Antibody Fv variants against a DUF3892 domain-containing protein

Target, a bacterial DUF3892 domain-containing protein: MAIRITCINKDNGFHENPNLAITHLGWIGEDGNTGKSTRLEIYNWIKNKKGEAYVADIYGNRAKVITAETYNGTQYLKTEADHSTKNNLLSLPECN

Starting Fv, with heavy (HC) and light (LC) chains each numbered sequentially: VH: EVTLKESGPALVKPTQTLTLTCTFSGFSIGINGVDAGWIRQPPGKALEWLANIYFFGLKGYNPSLKNRLTISKDTSKNQVVLTMTNMDPVDTATYYCARLIDYAIAVWGQGTMVTVSS VL: DIQMTQSPSSLSASVGDRVTITCLASEDIDNKLAWYQQKPGKAPKLLIYAASTLQSGVPSRFSGSGSGTDYTLTISSLQPEDFATYYCQQYWSQTDTFGGGTKVEIK

The two are predicted to dock like this:
Amino acid sequence: MAIRITCINKDNGFHENPNLAITHLGWIGEDGNTGKSTRLEIYNWIKNKKGEAYVADIYGNRAKVITAETYNGTQYLKTEADHSTKNNLLSLPECN
Amino acid sequence: EVTLKESGPALVKPTQTLTLTCTFSGFSIGINGVDAGWIRQPPGKALEWLANIYFFGLKGYNPSLKNRLTISKDTSKNQVVLTMTNMDPVDTATYYCARLIDYAIAVWGQGTMVTVSS
Amino acid sequence: DIQMTQSPSSLSASVGDRVTITCLASEDIDNKLAWYQQKPGKAPKLLIYAASTLQSGVPSRFSGSGSGTDYTLTISSLQPEDFATYYCQQYWSQTDTFGGGTKVEIK
């Protein structure tokens, strides 16, 4: 089952890695169910249950959401984009 | 001690919708959150996974059955509910609910036998 | 789907024997493997999770080993109460899958 990430919430903290500002991610599943989950909940689902998440643009192009860790071991999420400078997660609107 | 009990009809006619409930005892699924699932076993055959629901709201379904299955939580009744549409005699089985811990099945219910026949 | 091939489908052994049941996954499952025991007419019971971690209350004669695609349940000294069917299960992918089961008969 794949989810589309539709929105994010950010903290007001300073982060050298801007993905670390993301605290929550809103999502919609293939069955139309929606939810909002913490960064760590989505991280663990992708990492430990082979969860599939993506962002999509208005043209339907998808970027896969993947797990990552900082050198200090902080767990976060980012889009898989080996030829793009855009961070598709950080471009999402704030969740209500 | 956490225990799970399945309830629902023992006999269902073909094409009808089956609704099964799993009642948790010794554990509040609304306060604590729960990862839960459903598994079935046709008589004399292997276990078959049906669906999972996770405490953060995501659901997973067996791909061969996903158009027929709905899993949900009713926290007010401390229950996890499975609905399966368009029942057929091949769906005759014992249905188990389960509590998952770290995605493994830690606790099984006792099972409820559902027979699908005219 | 990750296919789980469990072998043998059945075996007969004597009390005191060492029993080995194997489970082969169609791809690497990162040790996300559980073993269950099911006695006739009863629900399954968790024995081992994470490939090798013994569930609380399970006798120490049960052990799990393996990694990658190849996993093994071992009963070091078979007891009369171990007459049952055993199932492996991967929970690595979003689609959980079970092995076909191994029926252990006590002579």

All structures here are predicted, and every effect on binding is computed from them rather than measured.

Round 1. HC F56Q replaces a CDR-H2 phenylalanine that rests against target Glu41 and Trp45. Swapped into the starting sequence, the change severely impairs predicted binding. The variant cannot be placed on the target with confidence. A flexible, polar amide is probably a poor stand-in for a ring beside the target tryptophan. The start remains the parent sequence.

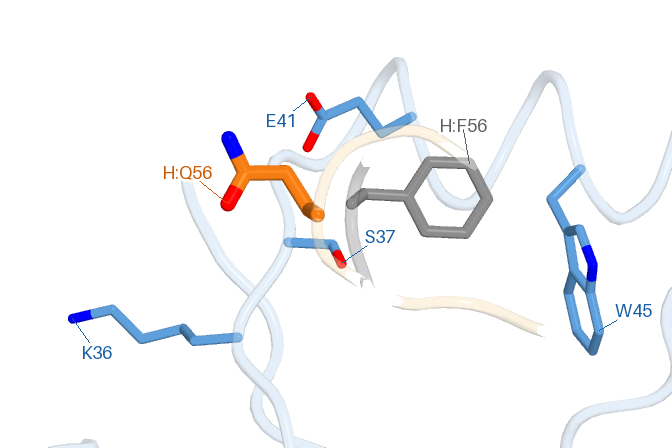
HC F56Q, with the old side chain in gray, the new one in orange, and target Lys36, Ser37, Glu41 and Trp45 in blue. Only one of the repeated predictions is pictured each time, with dashes for its possible hydrogen bonds; only those that persist from model to model count as bonds in the text.

Round 2. HC L58M is paired with LC Q94Y. HC Leu58 contacts target Ile3, Trp27 and Trp45, while LC Gln94, in CDR-L3, hydrogen-bonds to the backbone of target Met1 and Lys50. With both substitutions, the predicted hold on the target loosens. No reliable pose emerges, and the cost cannot be assigned to either change. Neither is kept.

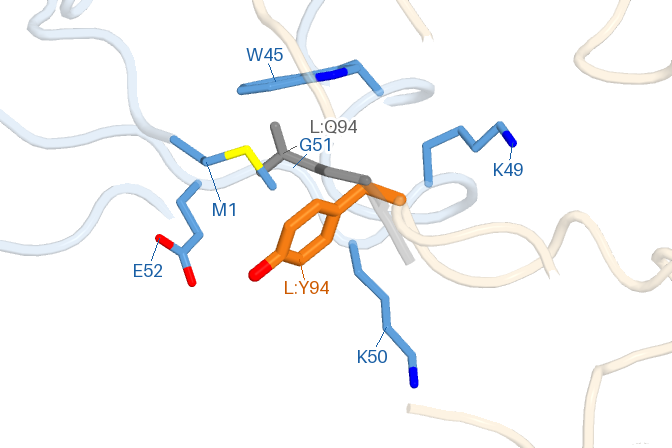
LC Q94Y with target Met1, Trp45 and Lys49 through Glu52.

Round 3. HC F56W enlarges the ring that lies against target Glu41 and Trp45. Here the substitution raises predicted binding. HC Trp56 keeps both contacts and also reaches target Trp27 and Ser37, while HC Tyr103 in CDR-H3 gains a hydrogen bond to target Asn44. The broader indole seems to cover this partly aromatic patch more fully. The variant becomes the parent sequence.

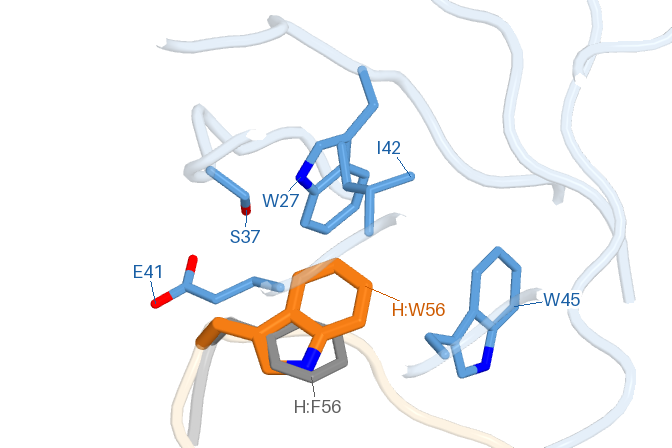
HC F56W with target Trp27, Ser37, Glu41, Ile42 and Trp45.

Round 4. LC K32V shortens a CDR-L1 side chain that leans on target Asn48 and removes its charge. Swapped into the parent sequence, it greatly impairs modelled binding and is dropped. The pose is uncertain, but a short, branched valine may be unable to reach the target helix as lysine does.

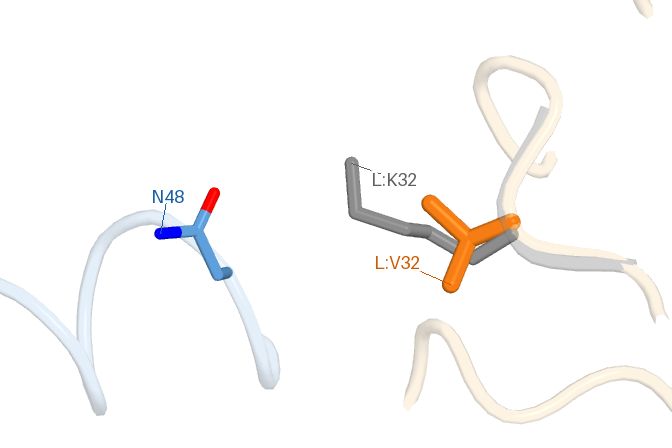
LC K32V laid onto the earlier design's pose, with target Asn48.

Round 5. LC Q94I replaces the glutamine that bonds to the backbone of target Met1 and Lys50 and also touches target Trp45 and Gly51. With isoleucine, the computed hold loosens sharply, and no dependable placement is found. Isoleucine's side chain cannot form hydrogen bonds, which suggests that nonpolar bulk is not enough here. The parent sequence stands.

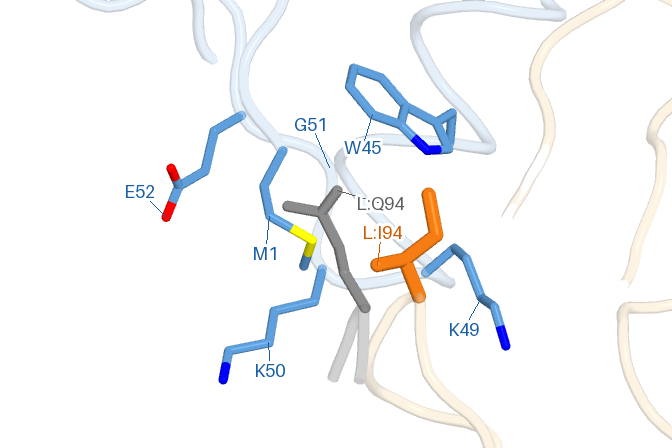
LC Q94I with target Met1, Trp45 and Lys49 through Glu52.

Round 6. HC W56E puts an acid in place of the indole covering target Trp27, Ser37, Glu41 and Trp45. Here the substitution lowers predicted binding steeply. The pose shifts, HC Glu56 loses both target tryptophans, and HC Tyr103 loses its bond to target Asn44. The carboxylate sits near target Glu41, so repulsion probably compounds the lost packing. HC Trp56 stays.

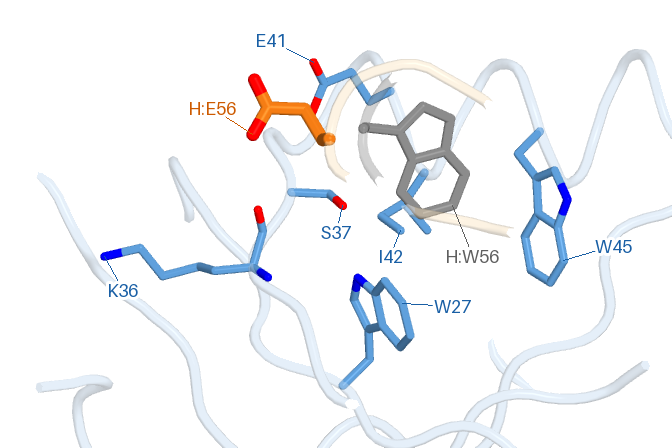
HC W56E with target Trp27, Lys36, Ser37, Glu41, Ile42 and Trp45.

Round 7. LC D30Y changes a CDR-L1 aspartate that has no consistent contact with the target. Introduced into the parent sequence, it strongly impairs predicted binding and leaves the pose unresolved. The contacts do not explain this, although an effect on loop shape or overall charge is possible. The substitution is discarded.

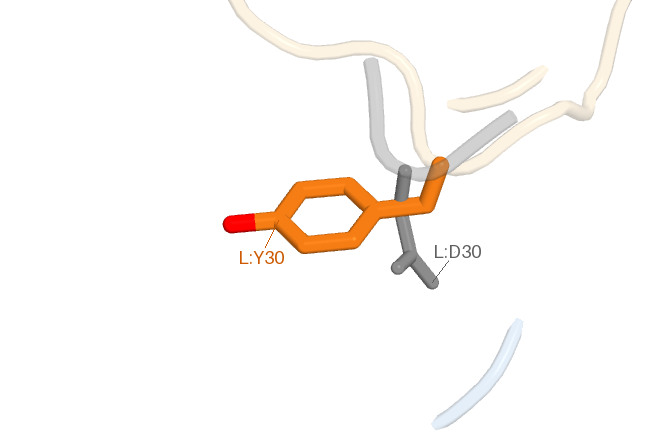
LC D30Y, with no target residue close enough to be drawn.

Round 8. HC G60E adds an acidic side chain at a CDR-H2 position that only grazes target Met1. With it, the predicted hold on the target tightens. HC Glu60 hydrogen-bonds to target Trp45, plausibly through the indole NH, and this appears to outweigh a lost contact between LC Gln94 and target Gly51. The substitution joins HC F56W in the parent sequence.

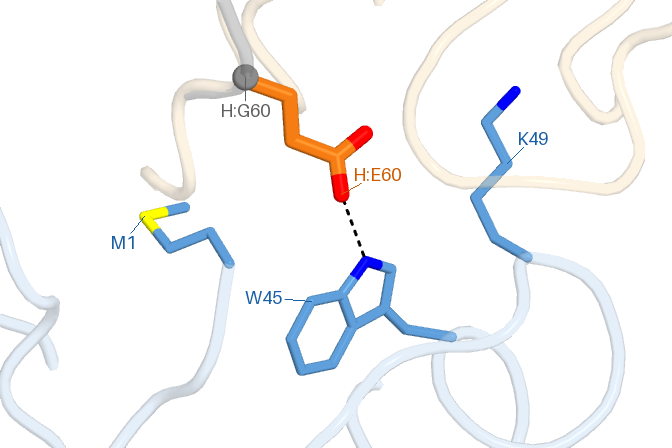
HC G60E with target Met1, Trp45 and Lys49.

Round 9. HC F55Y comes with HC L100E. HC Phe55, in CDR-H2, rests on target Glu41, and HC Leu100, in CDR-H3, makes no lasting target contact. Here the pair keeps predicted binding about steady. HC Tyr55 retains the packing and adds a hydrogen bond to target Glu41, while HC Glu100 finds no stable partner on the target. The bond may be worth little, or the new charge may offset it. Neither change is carried forward.

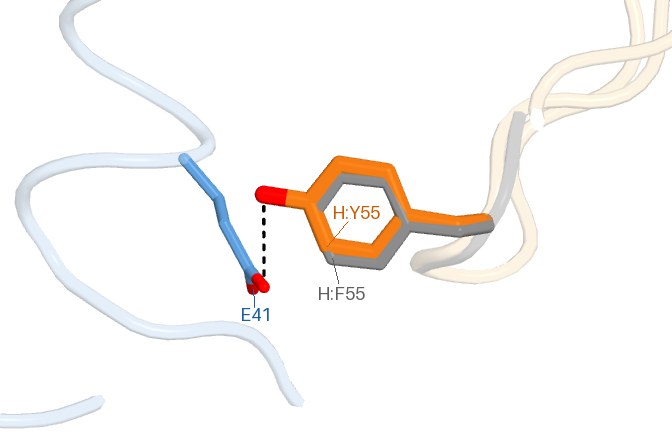
HC F55Y with target Glu41.

Round 10. HC G57R is combined with LC W92L. The backbone of HC Gly57, in CDR-H2, bonds to target Asn33, and LC Trp92, in CDR-L3, lies across target Asn48 and Lys50. Swapped into the parent sequence, the pair impairs modelled binding. HC Arg57 keeps the bond and adds one to the backbone of target Thr34, and LC Gln94 regains target Gly51, but LC Leu92 loses target Asn48. The missing indole may outweigh the gains, though neither substitution is tested alone. Both are dropped.

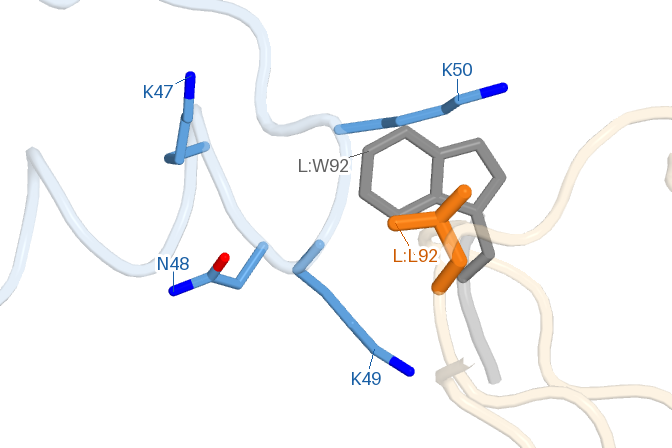
LC W92L with target Lys47, Asn48, Lys49 and Lys50.

Round 11. LC S93W and LC Q94Y alter neighbors in CDR-L3. LC Ser93 bonds through its backbone to target Lys49, and LC Gln94 bonds to the backbone of target Met1 and Lys50. With both substitutions, the predicted hold loosens greatly. LC Trp93 keeps its backbone bond and meets target Lys50, and LC Trp92 gains contacts with both lysines. However, LC Tyr94 lacks the glutamine's bonds, LC Glu27 loses its salt bridge to target Lys50, and HC Tyr103 its bond to target Asn44. The added bulk seems to disrupt more than it supplies. The parent sequence is retained.

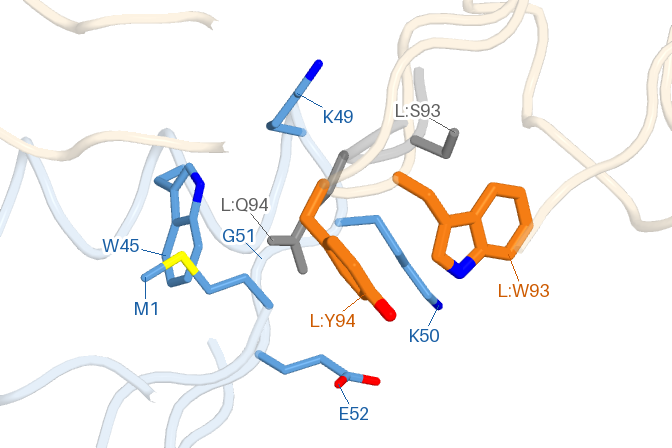
LC S93W and Q94Y with target Met1, Trp45 and Lys49 through Glu52.

Round 12. HC W56F and LC W92Y shrink two indoles, the first on target Trp27, Ser37, Glu41 and Trp45, the second on target Asn48 and Lys50. Here the pair lowers computed binding by a wide margin. HC Phe56 only brushes the target, LC Tyr92 and LC Lys32 lose target Asn48, and HC Tyr103 loses its bond to target Asn44. Gains elsewhere, including a salt bridge from HC Lys66 to target Glu30, do not compensate. Round 3 suggests that the smaller ring at HC 56 explains part of the loss. Both tryptophans stay.

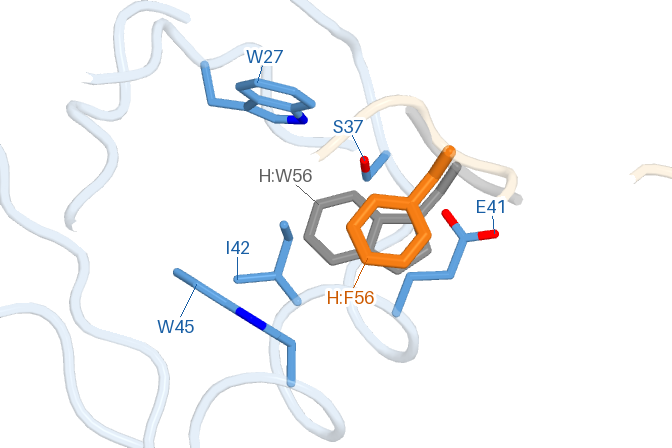
HC W56F with target Trp27, Ser37, Glu41, Ile42 and Trp45.

Round 13. HC W56I and LC Q94K replace the indole against target Trp27 and Trp45 and the amide bonded to the backbone of target Met1 and Lys50. Placed in the parent sequence, they severely impair predicted binding, with no trustworthy pose to inspect. Both positions are sensitive to single substitutions, so either could contribute. The pair is set aside.

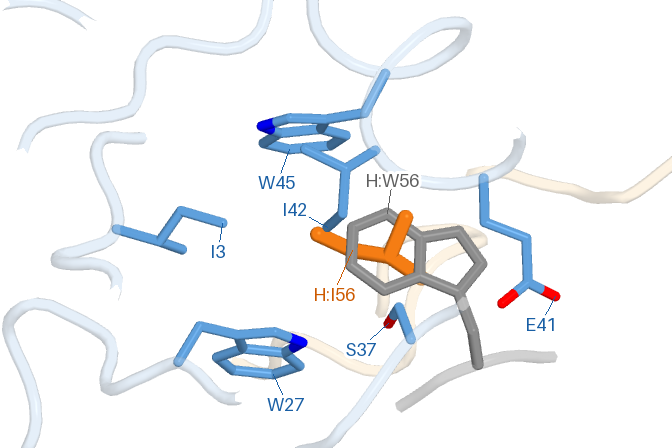
HC W56I with target Ile3, Trp27, Ser37, Glu41, Ile42 and Trp45.

Round 14. HC I31T accompanies HC F55Y. HC Ile31, in CDR-H1, has no regular target contact, and HC Phe55 rests on target Glu41. With this pair, the modelled hold tightens. HC Tyr55 again adds a hydrogen bond to target Glu41, while HC Thr31 makes no persistent contact. A hydroxyl suits a carboxylate partner, but the same bond comes with no net gain in round 9, so neither substitution earns sole credit. Both enter the parent sequence.

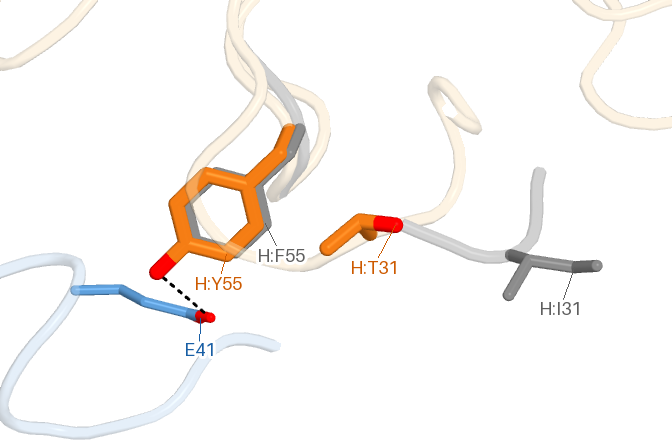
HC F55Y and I31T with target Glu41.

Round 15. HC W56R and HC L58W change two CDR-H2 residues that both contact target Trp27 and Trp45, the leucine also touching target Met1. Here the pair lowers predicted binding drastically, and the variant has no well-defined pose. Arginine may suit the aromatic patch poorly, or tryptophan may crowd the leucine's space; the effects cannot be separated. Neither is kept.

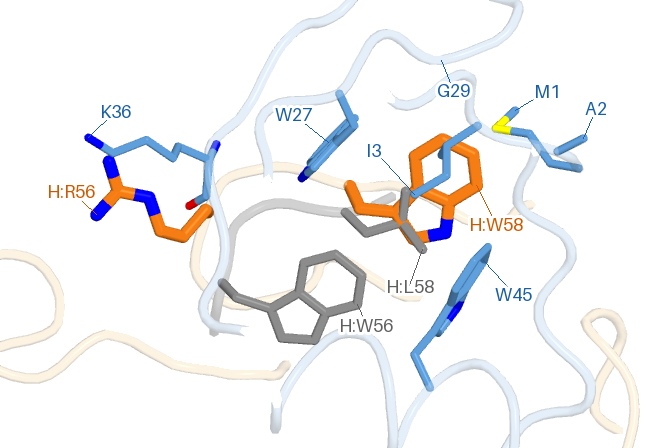
HC W56R and L58W with target residues including Met1, Ile3, Trp27, Lys36 and Trp45.

Round 16. HC G33K adds a long, basic side chain at a CDR-H1 position without sustained target contact. Swapped into the parent sequence, it does not appreciably alter predicted binding. HC Lys33 does not engage the target consistently either, which probably explains the tolerance. It is not carried forward.

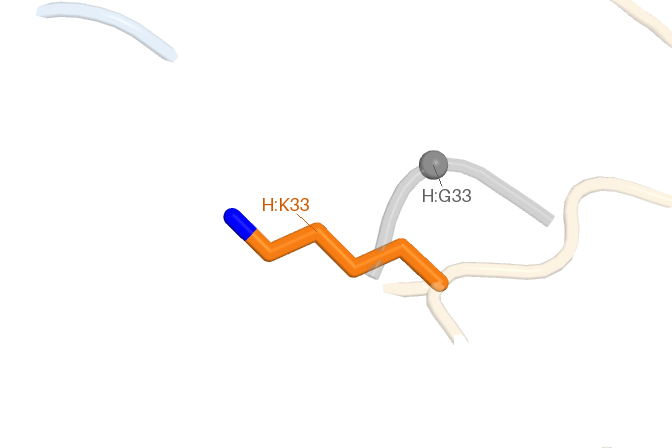
HC G33K, with the old binder laid onto the new pose and no target residue near enough to be drawn.

The best design overall is the round 14 variant, carrying HC I31T, F55Y, F56W and G60E with an unchanged LC. Its interface is modelled with confidence, and its predicted binding is far better than that of the start.

Final sequence: VH: EVTLKESGPALVKPTQTLTLTCTFSGFSIGTNGVDAGWIRQPPGKALEWLANIYYWGLKEYNPSLKNRLTISKDTSKNQVVLTMTNMDPVDTATYYCARLIDYAIAVWGQGTMVTVSS VL: DIQMTQSPSSLSASVGDRVTITCLASEDIDNKLAWYQQKPGKAPKLLIYAASTLQSGVPSRFSGSGSGTDYTLTISSLQPEDFATYYCQQYWSQTDTFGGGTKVEIK

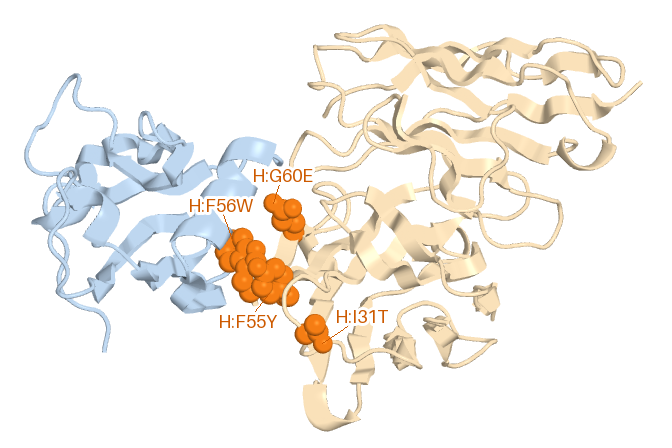
The whole final complex, with the target in pale blue, the binder in pale orange and side chains that differ from the start as orange spheres.

Against this target, the predictions favor a CDR-H2 that covers the patch around target Trp27 and Trp45. Tryptophan is the best residue tried at HC 56, with HC Leu58 packing alongside it. Polar partners complete this surface: glutamate at HC 60 for target Trp45, and tyrosine at HC 55 for target Glu41, although the tyrosine is favored only in combination with HC Thr31.

Around target Asn44 and Asn48 through Lys50, the favored design combines packing with complementary charge. HC Tyr103, LC Trp92 and the long side chain of LC Lys32 meet target Asn48. LC Asp96 and LC Glu27 form salt bridges with target Lys49 and Lys50 respectively, and the backbone at LC 91 and 93 also bonds to target Lys49. LC 94 does best as glutamine, whose amide can bond to the target backbone.

The predictions argue against smaller or charged residues at HC 56, including an acid beside target Glu41, and against valine at LC 32 or replacing LC Gln94. Smaller side chains at LC 92 are suspect, though they are tested only in pairs. LC Asp30 is also worth keeping, since tyrosine there is predicted to be very costly even though the aspartate has no consistent target contact.